# An antibody Fv against a halobacterial ferredoxin

The starting design was an Fv that met an acidic face of ferredoxin from Halobacteria with both chains.

Target sequence: MYDVTFHLEDATETVEIAPDEYVLEAAERADLDLPHSCRSGMCTSCVGELLEGELDGSEGTALPADRAADGYVLLCCAVPLADCEIRVGERVQNELLGLDAR

Starting design: VH: QVQLVESGGNVVQPGRSLRLSCTASGFTFSKFAMHWVRQAPDKGLEWVAIIWFDGGDKFYADSVKGRFTISRDNSKDTLYLQMNSLRAEDTAVYYCAKDKWAVVMSRRPGVWGQGTTVTVSS VL: DIQMTQSPSTLSASVGDRVTITCRASQSIENRLAWYQQKPGKAPKLLIYKADRLRSGVPSRFSGSGSGTEFTLTISGLQPDDFATYYCQQSDEQATFGQGTKVEIK

Co-folded model of the target and the binder:
């Protein structure tokens, strides 16, 4: 339904994701190995940064509201609302945690 | 394609009321916070109000608080601005805008309509 | 309210020039700064968000930098389409805009 482009450190990959399909699950179906742990929105291991497009990440309760306003989203419980470009990988979580240390 | 179309701008006397509308298409309206932003003739941009995606939370600039009411009808994909007790300084082009991100309040107007003109003069 | 101050108010430049616009916030807003372009009679367009993130479709000659209280928009190799008014906008609290910078043809 929607084309979701994942920006890895050295590559990009595009996956077609249904509007009711969680982004992390769709990435795994396409053999992308994205960071994750709880898969329920109770931790930040699956965080991505939305660069373009629209996601509904409202199920991700571990993510602070000000970080969500900055475009961070928990991919294990987010669904696409449009074609998206998402930055992914362990560096995104590291950025989130560094911003929280302030 | 995201489209926002404002309407309801008019010429009115001070103390009167107007209701602006903004019809949305090309995105899931009910998932986004929406803004009103205005621009007086030959002046800069002034943020006016924001409303949460479900219509719950609303915030206003101090210059309009108590006089203007933002609202939305998600079944009609329409945003509203009720403007009461209008003053000369409310004269402006009024834009509606979609917030940048879904289901958050990022406070970044992303896509803007073309605006509707409100003139308040005696 | 967080006040945003832009400089210069007006800037004259020629096609091909490198143009720099500065925006200062009255308190730290981290990287929560956006840049908009507005042409006469048109609605503003979002160019840059989070200080340095280009919106999809924005030409790479536009770049943003800064954090805390001081931010810069740079246009490298000005084109005829770039003559417009530019606004910064903070998103740390209730949105506020700078007063604008008009870029005019020399």
């Amino acid at each position: 339904m929607y084309d979701v482009t994942f920006h890895l450190e050295d590559a990009t990959e595009t996956v077609e994701i249904a509007p009711d399909e969680y982004v992390l699950e769709a990435a795994e179906r396409a053999d992308l190995d994205l960071p994750h742990s709880c898969r329920s929105g109770m931790c930040t291991s699956c965080v991505g940064e939305l660069l373009e497009g629209e996601l509904d990440g409202s199920e991700g309760t571990a993510l602070p509201a000000d970080r969500a306003a900055d475009g961070y989203v928990l991919l294990c419980c987010a669904v696409p609302l449009a074609d998206c470009e998402i930055r992914v990988g362990e560096r995104v979580q590291n950025e989130l945690l560094g911003l929280d240390a302030r | 394609q995201v489209q926002l179309v404002e309407s309801g701008g008019n010429v009115v006397q001070p103390g009167r009321s107007l209701r602006l509308s903004c019809t949305a298409s090309g995105f899931t309206f009910s998932k986004f916070a929406m803004h009103w932003v205005r621009q007086a003739p030959d002046k800069g941009l002034e943020w006016v109000a924001i409303i949460w995606f479900d219509g719950g939370d609303k915030f206003y600039a101090d210059s309009v608080k108590g006089r203007f009411t933002i609202s939305r009808d998600n079944s009609k994909d329409t945003l509203y601005l009720q403007m009461n007790s209008l003053r000369a300084e409310d004269t402006a082009v009024y834009y509606c805008a979609k917030d940048k991100w879904a289901v958050v309040m990022s406070r970044r107007p992303g896509v803007w309509g073309q605006g509707t003109t409100v003139t308040v003069s005696s | 309210d967080i006040q945003m101050t832009q400089s210069p108010s007006t800037l004259s430049a020629s096609v091909g020039d490198r143009v720099t616009i500065t925006c200062r916030a009255s308190q730290s807003i981290e990287n929560r700064l956006a840049w908009y372009q507005q042409k006469p009679g048109k609605a503003p367009k979002l160019l840059i968000y989070k200080a340095d993130r280009l919106r999809s479709g924005v030409p790479s000659r536009f770049s943003g930098s800064g954090s805390g209280t001081e931010f810069t928009l740079t246009i490298s190799g000005l084109q005829p389409d770039d003559f417009a008014t530019y606004y910064c906008q903070q998103s740390d609290e209730q949105a506020t805009f700078g007063q604008g910078t008009k870029v005019e043809i020399k």

Numbering runs sequentially along each chain, and residues without a VH or VL label are the target's. Every structure and outcome here is an in silico prediction, with nothing measured.

CDR-H3 lay across the site, with VH Trp101 on Leu50 and Gly71, VH Val103 on Asp56 and Ser58, and VH Val104 and VH Ser106 against the helix at Ala69. Around it, basic side chains from both chains paired with Glu49, Glu54, Asp56, Asp66 and Asp70. Each new design was compared with its parent, the best design up to that point.

## CDR-H3 and the surrounding salt bridges

The first design had proline in place of VH Val103, and computed binding fell steeply. Valine had packed against Asp56 and Ser58, whereas the mutant could not be placed reliably. Proline restricts the backbone and removes its amide hydrogen, so it may have distorted the loop.

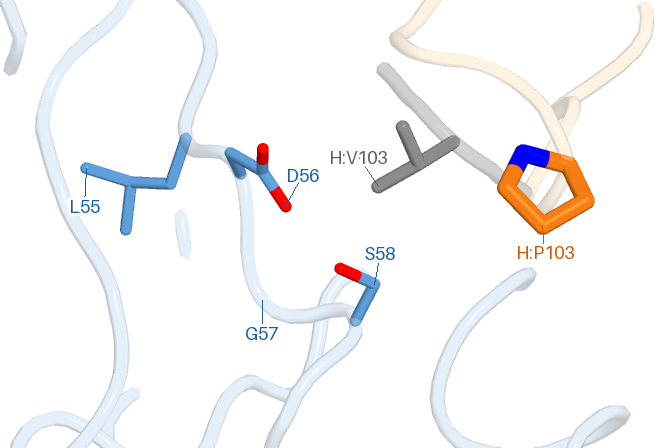
Proline in place of VH Val103 near target Leu55, Asp56, Gly57 and Ser58, with the old side chain gray, the new one orange and the target's residues blue. Each close-up shows one of several predicted models, with close polar atoms joined by dashes; the discussion ignores those that don't recur across predictions.

Isoleucine in place of VH Lys31, together with histidine in place of VL Arg32, underperformed in silico. The lysine had paired with Asp56 and rested on Leu81; the arginine had bridged to Asp66 and Asp70, albeit close to the like charge of Arg67. No dependable pose emerged. Losing positive charge against these carboxylates is a plausible cause, though either mutation could have been responsible.

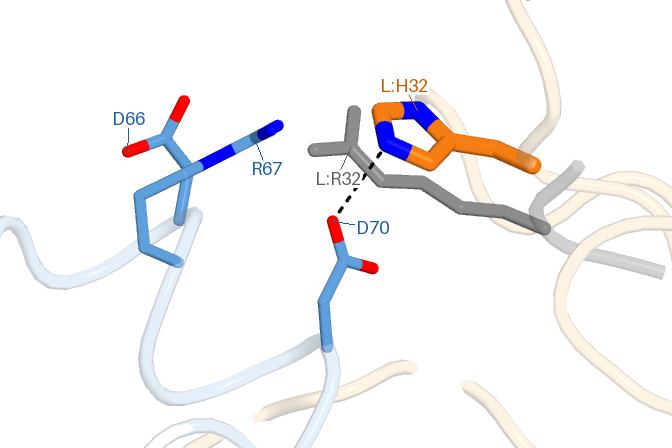
Histidine in place of VL Arg32, beside target Asp66, Arg67 and Asp70.

The calculation disfavored tyrosine in place of VH Phe32 combined with arginine in place of VL Lys50. The phenylalanine had packed on Glu54, while the lysine had paired with Glu49 and hydrogen-bonded to the Asp70 backbone. Both mutations were conservative but added bulk, which may have mattered; the binding mode was too uncertain to tell.

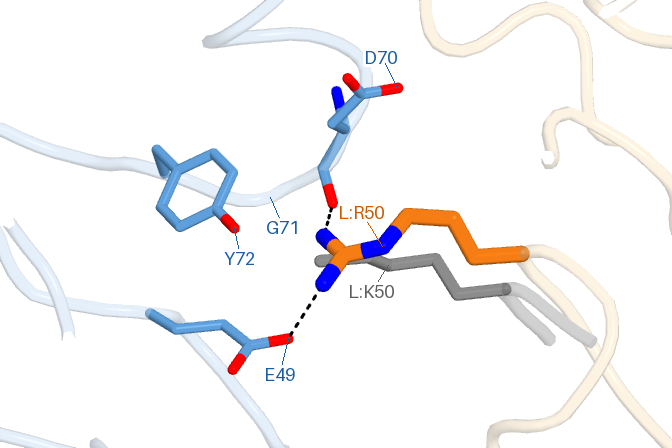
Arginine in place of VL Lys50, with target Glu49, Asp70, Gly71 and Tyr72.

Leucine in place of VH Ser106 brought a large predicted loss. Serine had sat against Ala69, and the leucine design found no convincing orientation. I would infer that there was little room beside the helix.

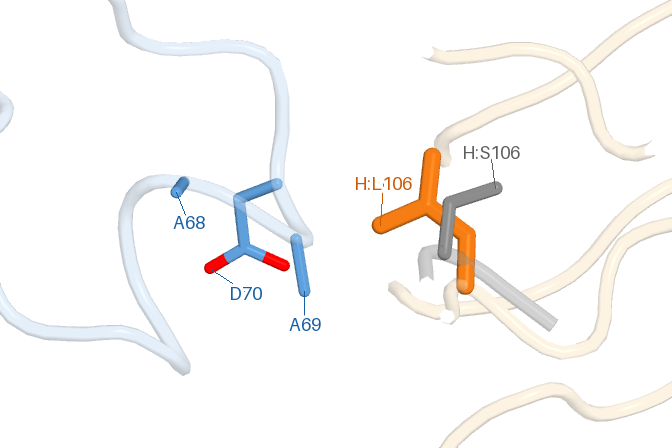
Leucine in place of VH Ser106, near target Ala68, Ala69 and Asp70.

With isoleucine in place of VH Ser106 and lysine in place of VL Tyr49, the modelled interface deteriorated badly. The pose was again unresolved. Crowding at Ala69 would fit, but this design also gave up the framework tyrosine that had hydrogen-bonded to the Leu51 backbone.

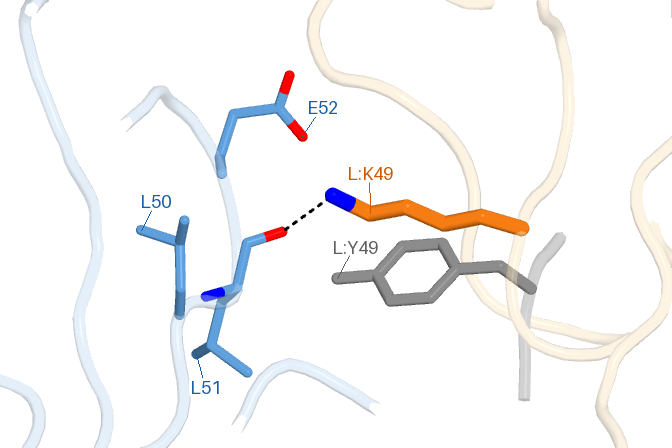
Lysine in place of VL Tyr49, alongside target Leu50, Leu51 and Glu52.

Arginine in place of VH Ala102 was strongly disfavored by the calculation. Alanine had only grazed Glu54, Leu55 and Leu81, and the mutant yielded no trustworthy complex. Arginine might seem suited to an acidic surface, but it was probably too long for this spot. The starting design remained the parent.

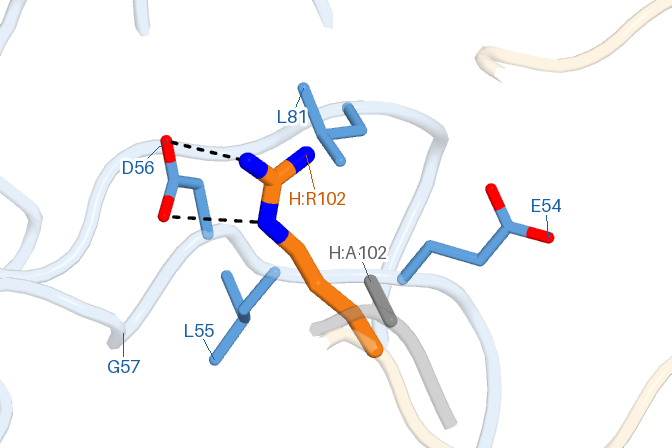
Arginine in place of VH Ala102, among target Glu54, Leu55, Asp56, Gly57 and Leu81.

## The surface around Asp70

Aspartate in place of VL Glu30, with phenylalanine in place of VL Asn31, gave a predicted gain. The shorter acid lost the salt bridge to Arg67. The phenylalanine, however, packed on Asp70 and Arg102, where asparagine had made no lasting contact. VL Lys50 also gained packing and a backbone hydrogen bond with Arg102, despite their like charges. Engaging the target's C-terminus may have outweighed the lost bridge, although neither mutation was tested alone. Both passed into the new parent.

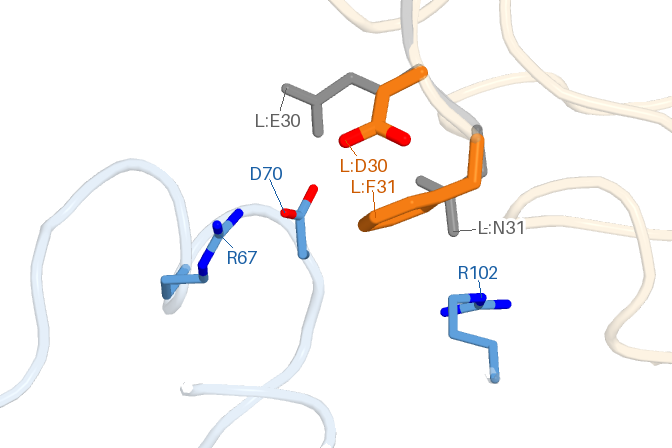
Phenylalanine in place of VL Asn31 and aspartate in place of VL Glu30, with target Arg67, Asp70 and Arg102.

Computed binding went up with tyrosine in place of VH Trp101. In the parent, tryptophan had touched Leu50, Leu51 and Gly71. Tyrosine gave up Leu51, kept the others and added Ala69 and Asp70, suggesting that the smaller ring settled better against the end of the helix. It was carried forward.

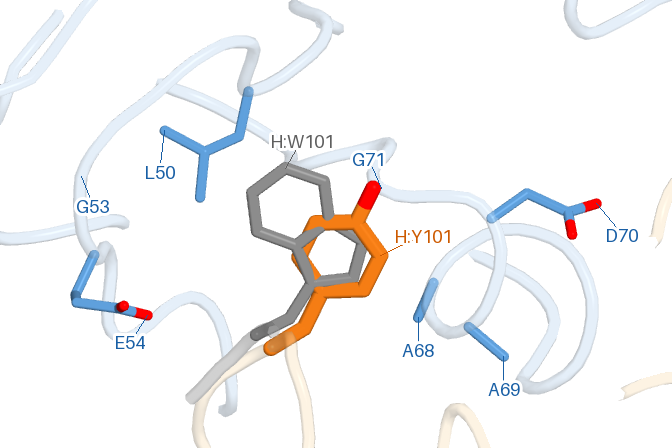
Tyrosine in place of VH Trp101, with target Leu50, Gly53, Glu54 and Ala68 through Gly71.

Threonine in place of VH Lys98, with asparagine back in place of VL Phe31, underperformed by a wide margin in silico. The design lacked both the lysine that had paired with Glu54 and the ring that had covered Asp70 and Arg102, and its placement was unreliable. Since earlier designs had docked with that asparagine, I suspect the lost salt bridge, but the effects were not separated.

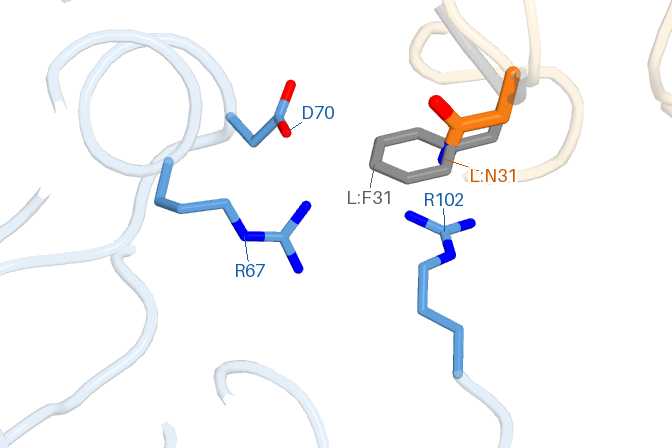
Asparagine in place of VL Phe31, laid onto the parent's pose near target Arg67, Asp70 and Arg102.

## CDR-L2 and the CDR-H3 loop

Tyrosine in place of VL Arg53 left computed binding essentially level. Arginine had paired with Glu49 while lying near the positive Arg87 and Arg102. Tyrosine hydrogen-bonded to Glu49 and packed on it, Leu51 and Arg102. Added packing and less repulsion apparently balanced the lost salt bridge, and the parent kept its arginine.

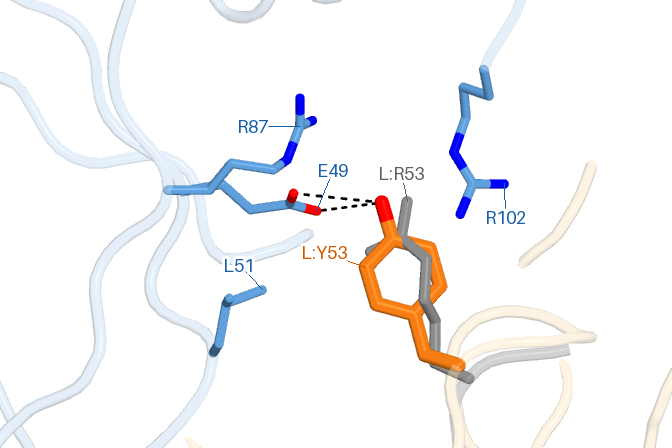
Tyrosine in place of VL Arg53, with target Glu49, Leu51, Arg87 and Arg102.

A predicted loss followed from isoleucine in place of VH Met105. Both side chains merely brushed Ala69, so the contacts offered no explanation.

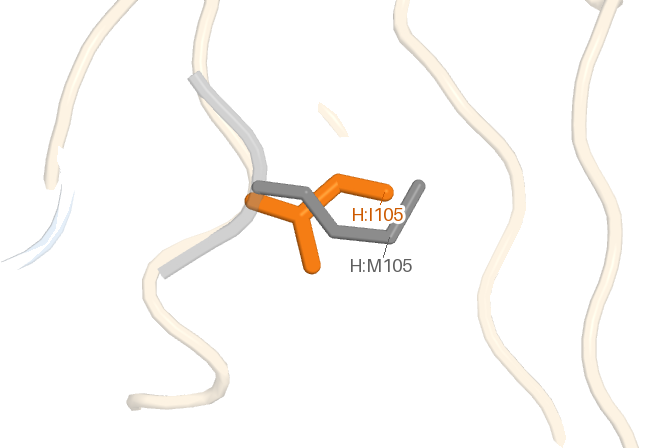
Isoleucine in place of VH Met105, with no target residue near enough to draw.

The modelled interface deteriorated with proline in place of VH Val104 and tryptophan in place of VL Tyr49. Proline kept valine's contact with Ala68 but lost Ala69, and tryptophan packed on Leu51 without tyrosine's hydrogen bond to its backbone. VH Val103 also lost touch with Ser58. A new hydrogen bond from VH Tyr101 to the Leu50 backbone seemingly did not compensate, and the parent stood.

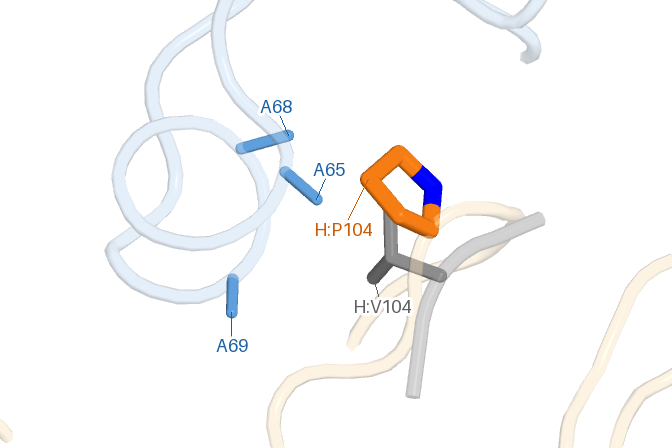
Proline in place of VH Val104, near target Ala65, Ala68 and Ala69.

Tryptophan in place of VH Arg107 outperformed the parent in silico and was retained. Neither residue made a persistent contact with the target, so any effect was presumably indirect, perhaps through the shape of the loop.

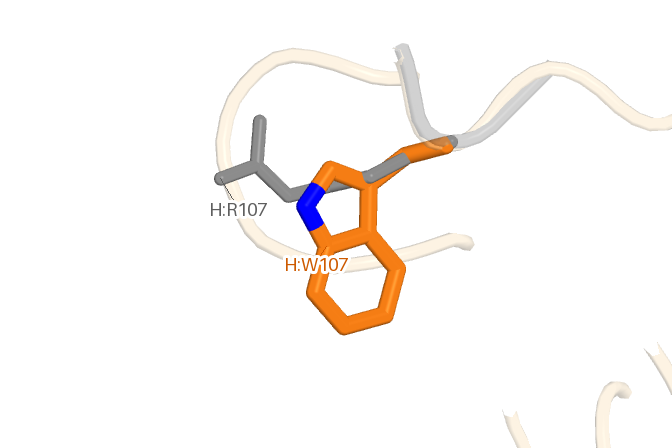
Tryptophan in place of VH Arg107, with no target residue close enough to show.

Computed binding dropped sharply with valine in place of VH Ser106 and asparagine in place of VL Ser56. The VH serine had touched Ala69, and the VL serine had packed on Glu52 with a backbone hydrogen bond. No credible pose was found. Every larger, hydrophobic replacement for VH Ser106 had now accompanied a large predicted loss, though only leucine had been tried alone.

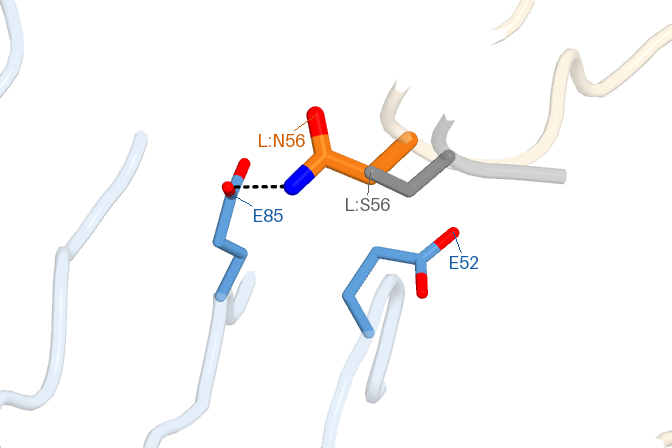
Asparagine in place of VL Ser56, beside target Glu52 and Glu85.

## CDR-H1 and the base of CDR-H3

Leucine in place of VH Phe32, together with leucine in place of VH Arg108, was favored by the calculation. VH Leu32 preserved the packing on Glu54, while VH Leu108 gave up arginine's salt bridge to Asp70 and its hydrogen bond to the Ala69 backbone. Elsewhere, VH Lys100 gained a hydrogen bond to the Leu51 backbone, VH Ala102 packed on Glu54, and VL Arg53 paired with Glu95. A small reseating of the Fv may have repaid the losses, but neither mutation can be credited separately. Both were kept.

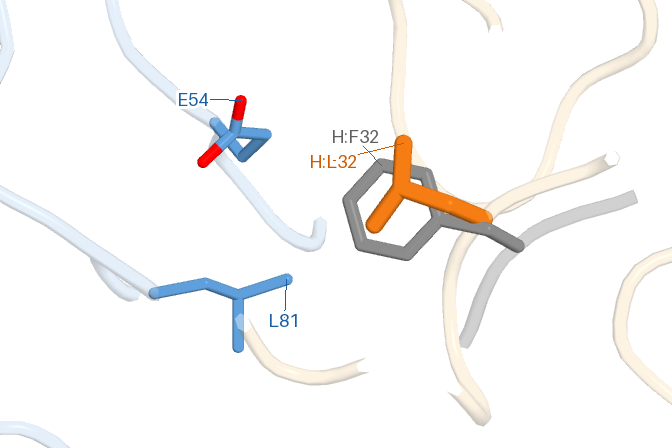
Leucine in place of VH Phe32, next to target Glu54 and Leu81.

## The whole interface

That design was the best overall, with a confidently modelled interface and predicted binding far above the start. It carried VH Leu32, Tyr101, Trp107 and Leu108, with VL Asp30 and Phe31.

Final design: VH: QVQLVESGGNVVQPGRSLRLSCTASGFTFSKLAMHWVRQAPDKGLEWVAIIWFDGGDKFYADSVKGRFTISRDNSKDTLYLQMNSLRAEDTAVYYCAKDKYAVVMSWLPGVWGQGTTVTVSS VL: DIQMTQSPSTLSASVGDRVTITCRASQSIDFRLAWYQQKPGKAPKLLIYKADRLRSGVPSRFSGSGSGTEFTLTISGLQPDDFATYYCQQSDEQATFGQGTKVEIK

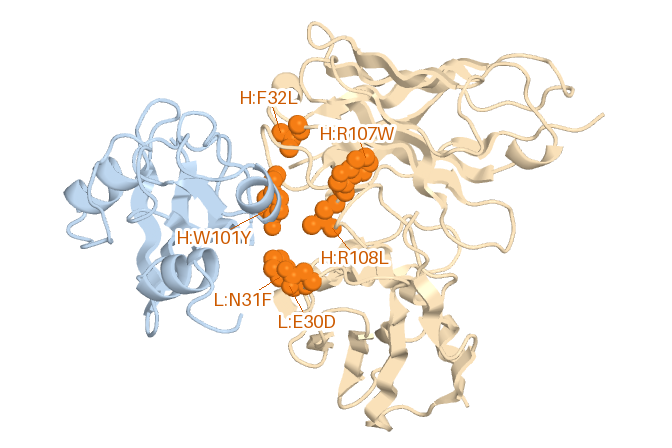
The final complex, with the target pale blue, the Fv pale orange and side chains that differ from the start as orange spheres.

The predictions favored a compact CDR-H3 surface: tyrosine at VH 101 between Leu50 and Asp70, small residues at VH 102 and 106, and valines at VH 103 and 104. Around it they retained positive side chains facing the target's acids, with VH Lys31 on Asp56, VH Lys98 on Glu54, VL Arg32 on Asp70, and VL Lys50 and VL Arg53 on Glu49. VL Tyr49 held the Leu51 backbone and VL Ser56 met Glu52, while an aromatic ring at VL 31 and the acid of VL Asp52 engaged Arg102.

The calculations argued against bulk at VH 102 or 106, proline at VH 103 and isoleucine at VH 105. Less certainly, because the mutations came in pairs, they disfavored proline at VH 104 and replacing VL Tyr49 or the basic residues at VH 31, VH 98, VL 32 and VL 50. Not every salt bridge was needed: those of VL Glu30, VL Arg53 and VH Arg108 were each given up without a predicted loss when other contacts formed.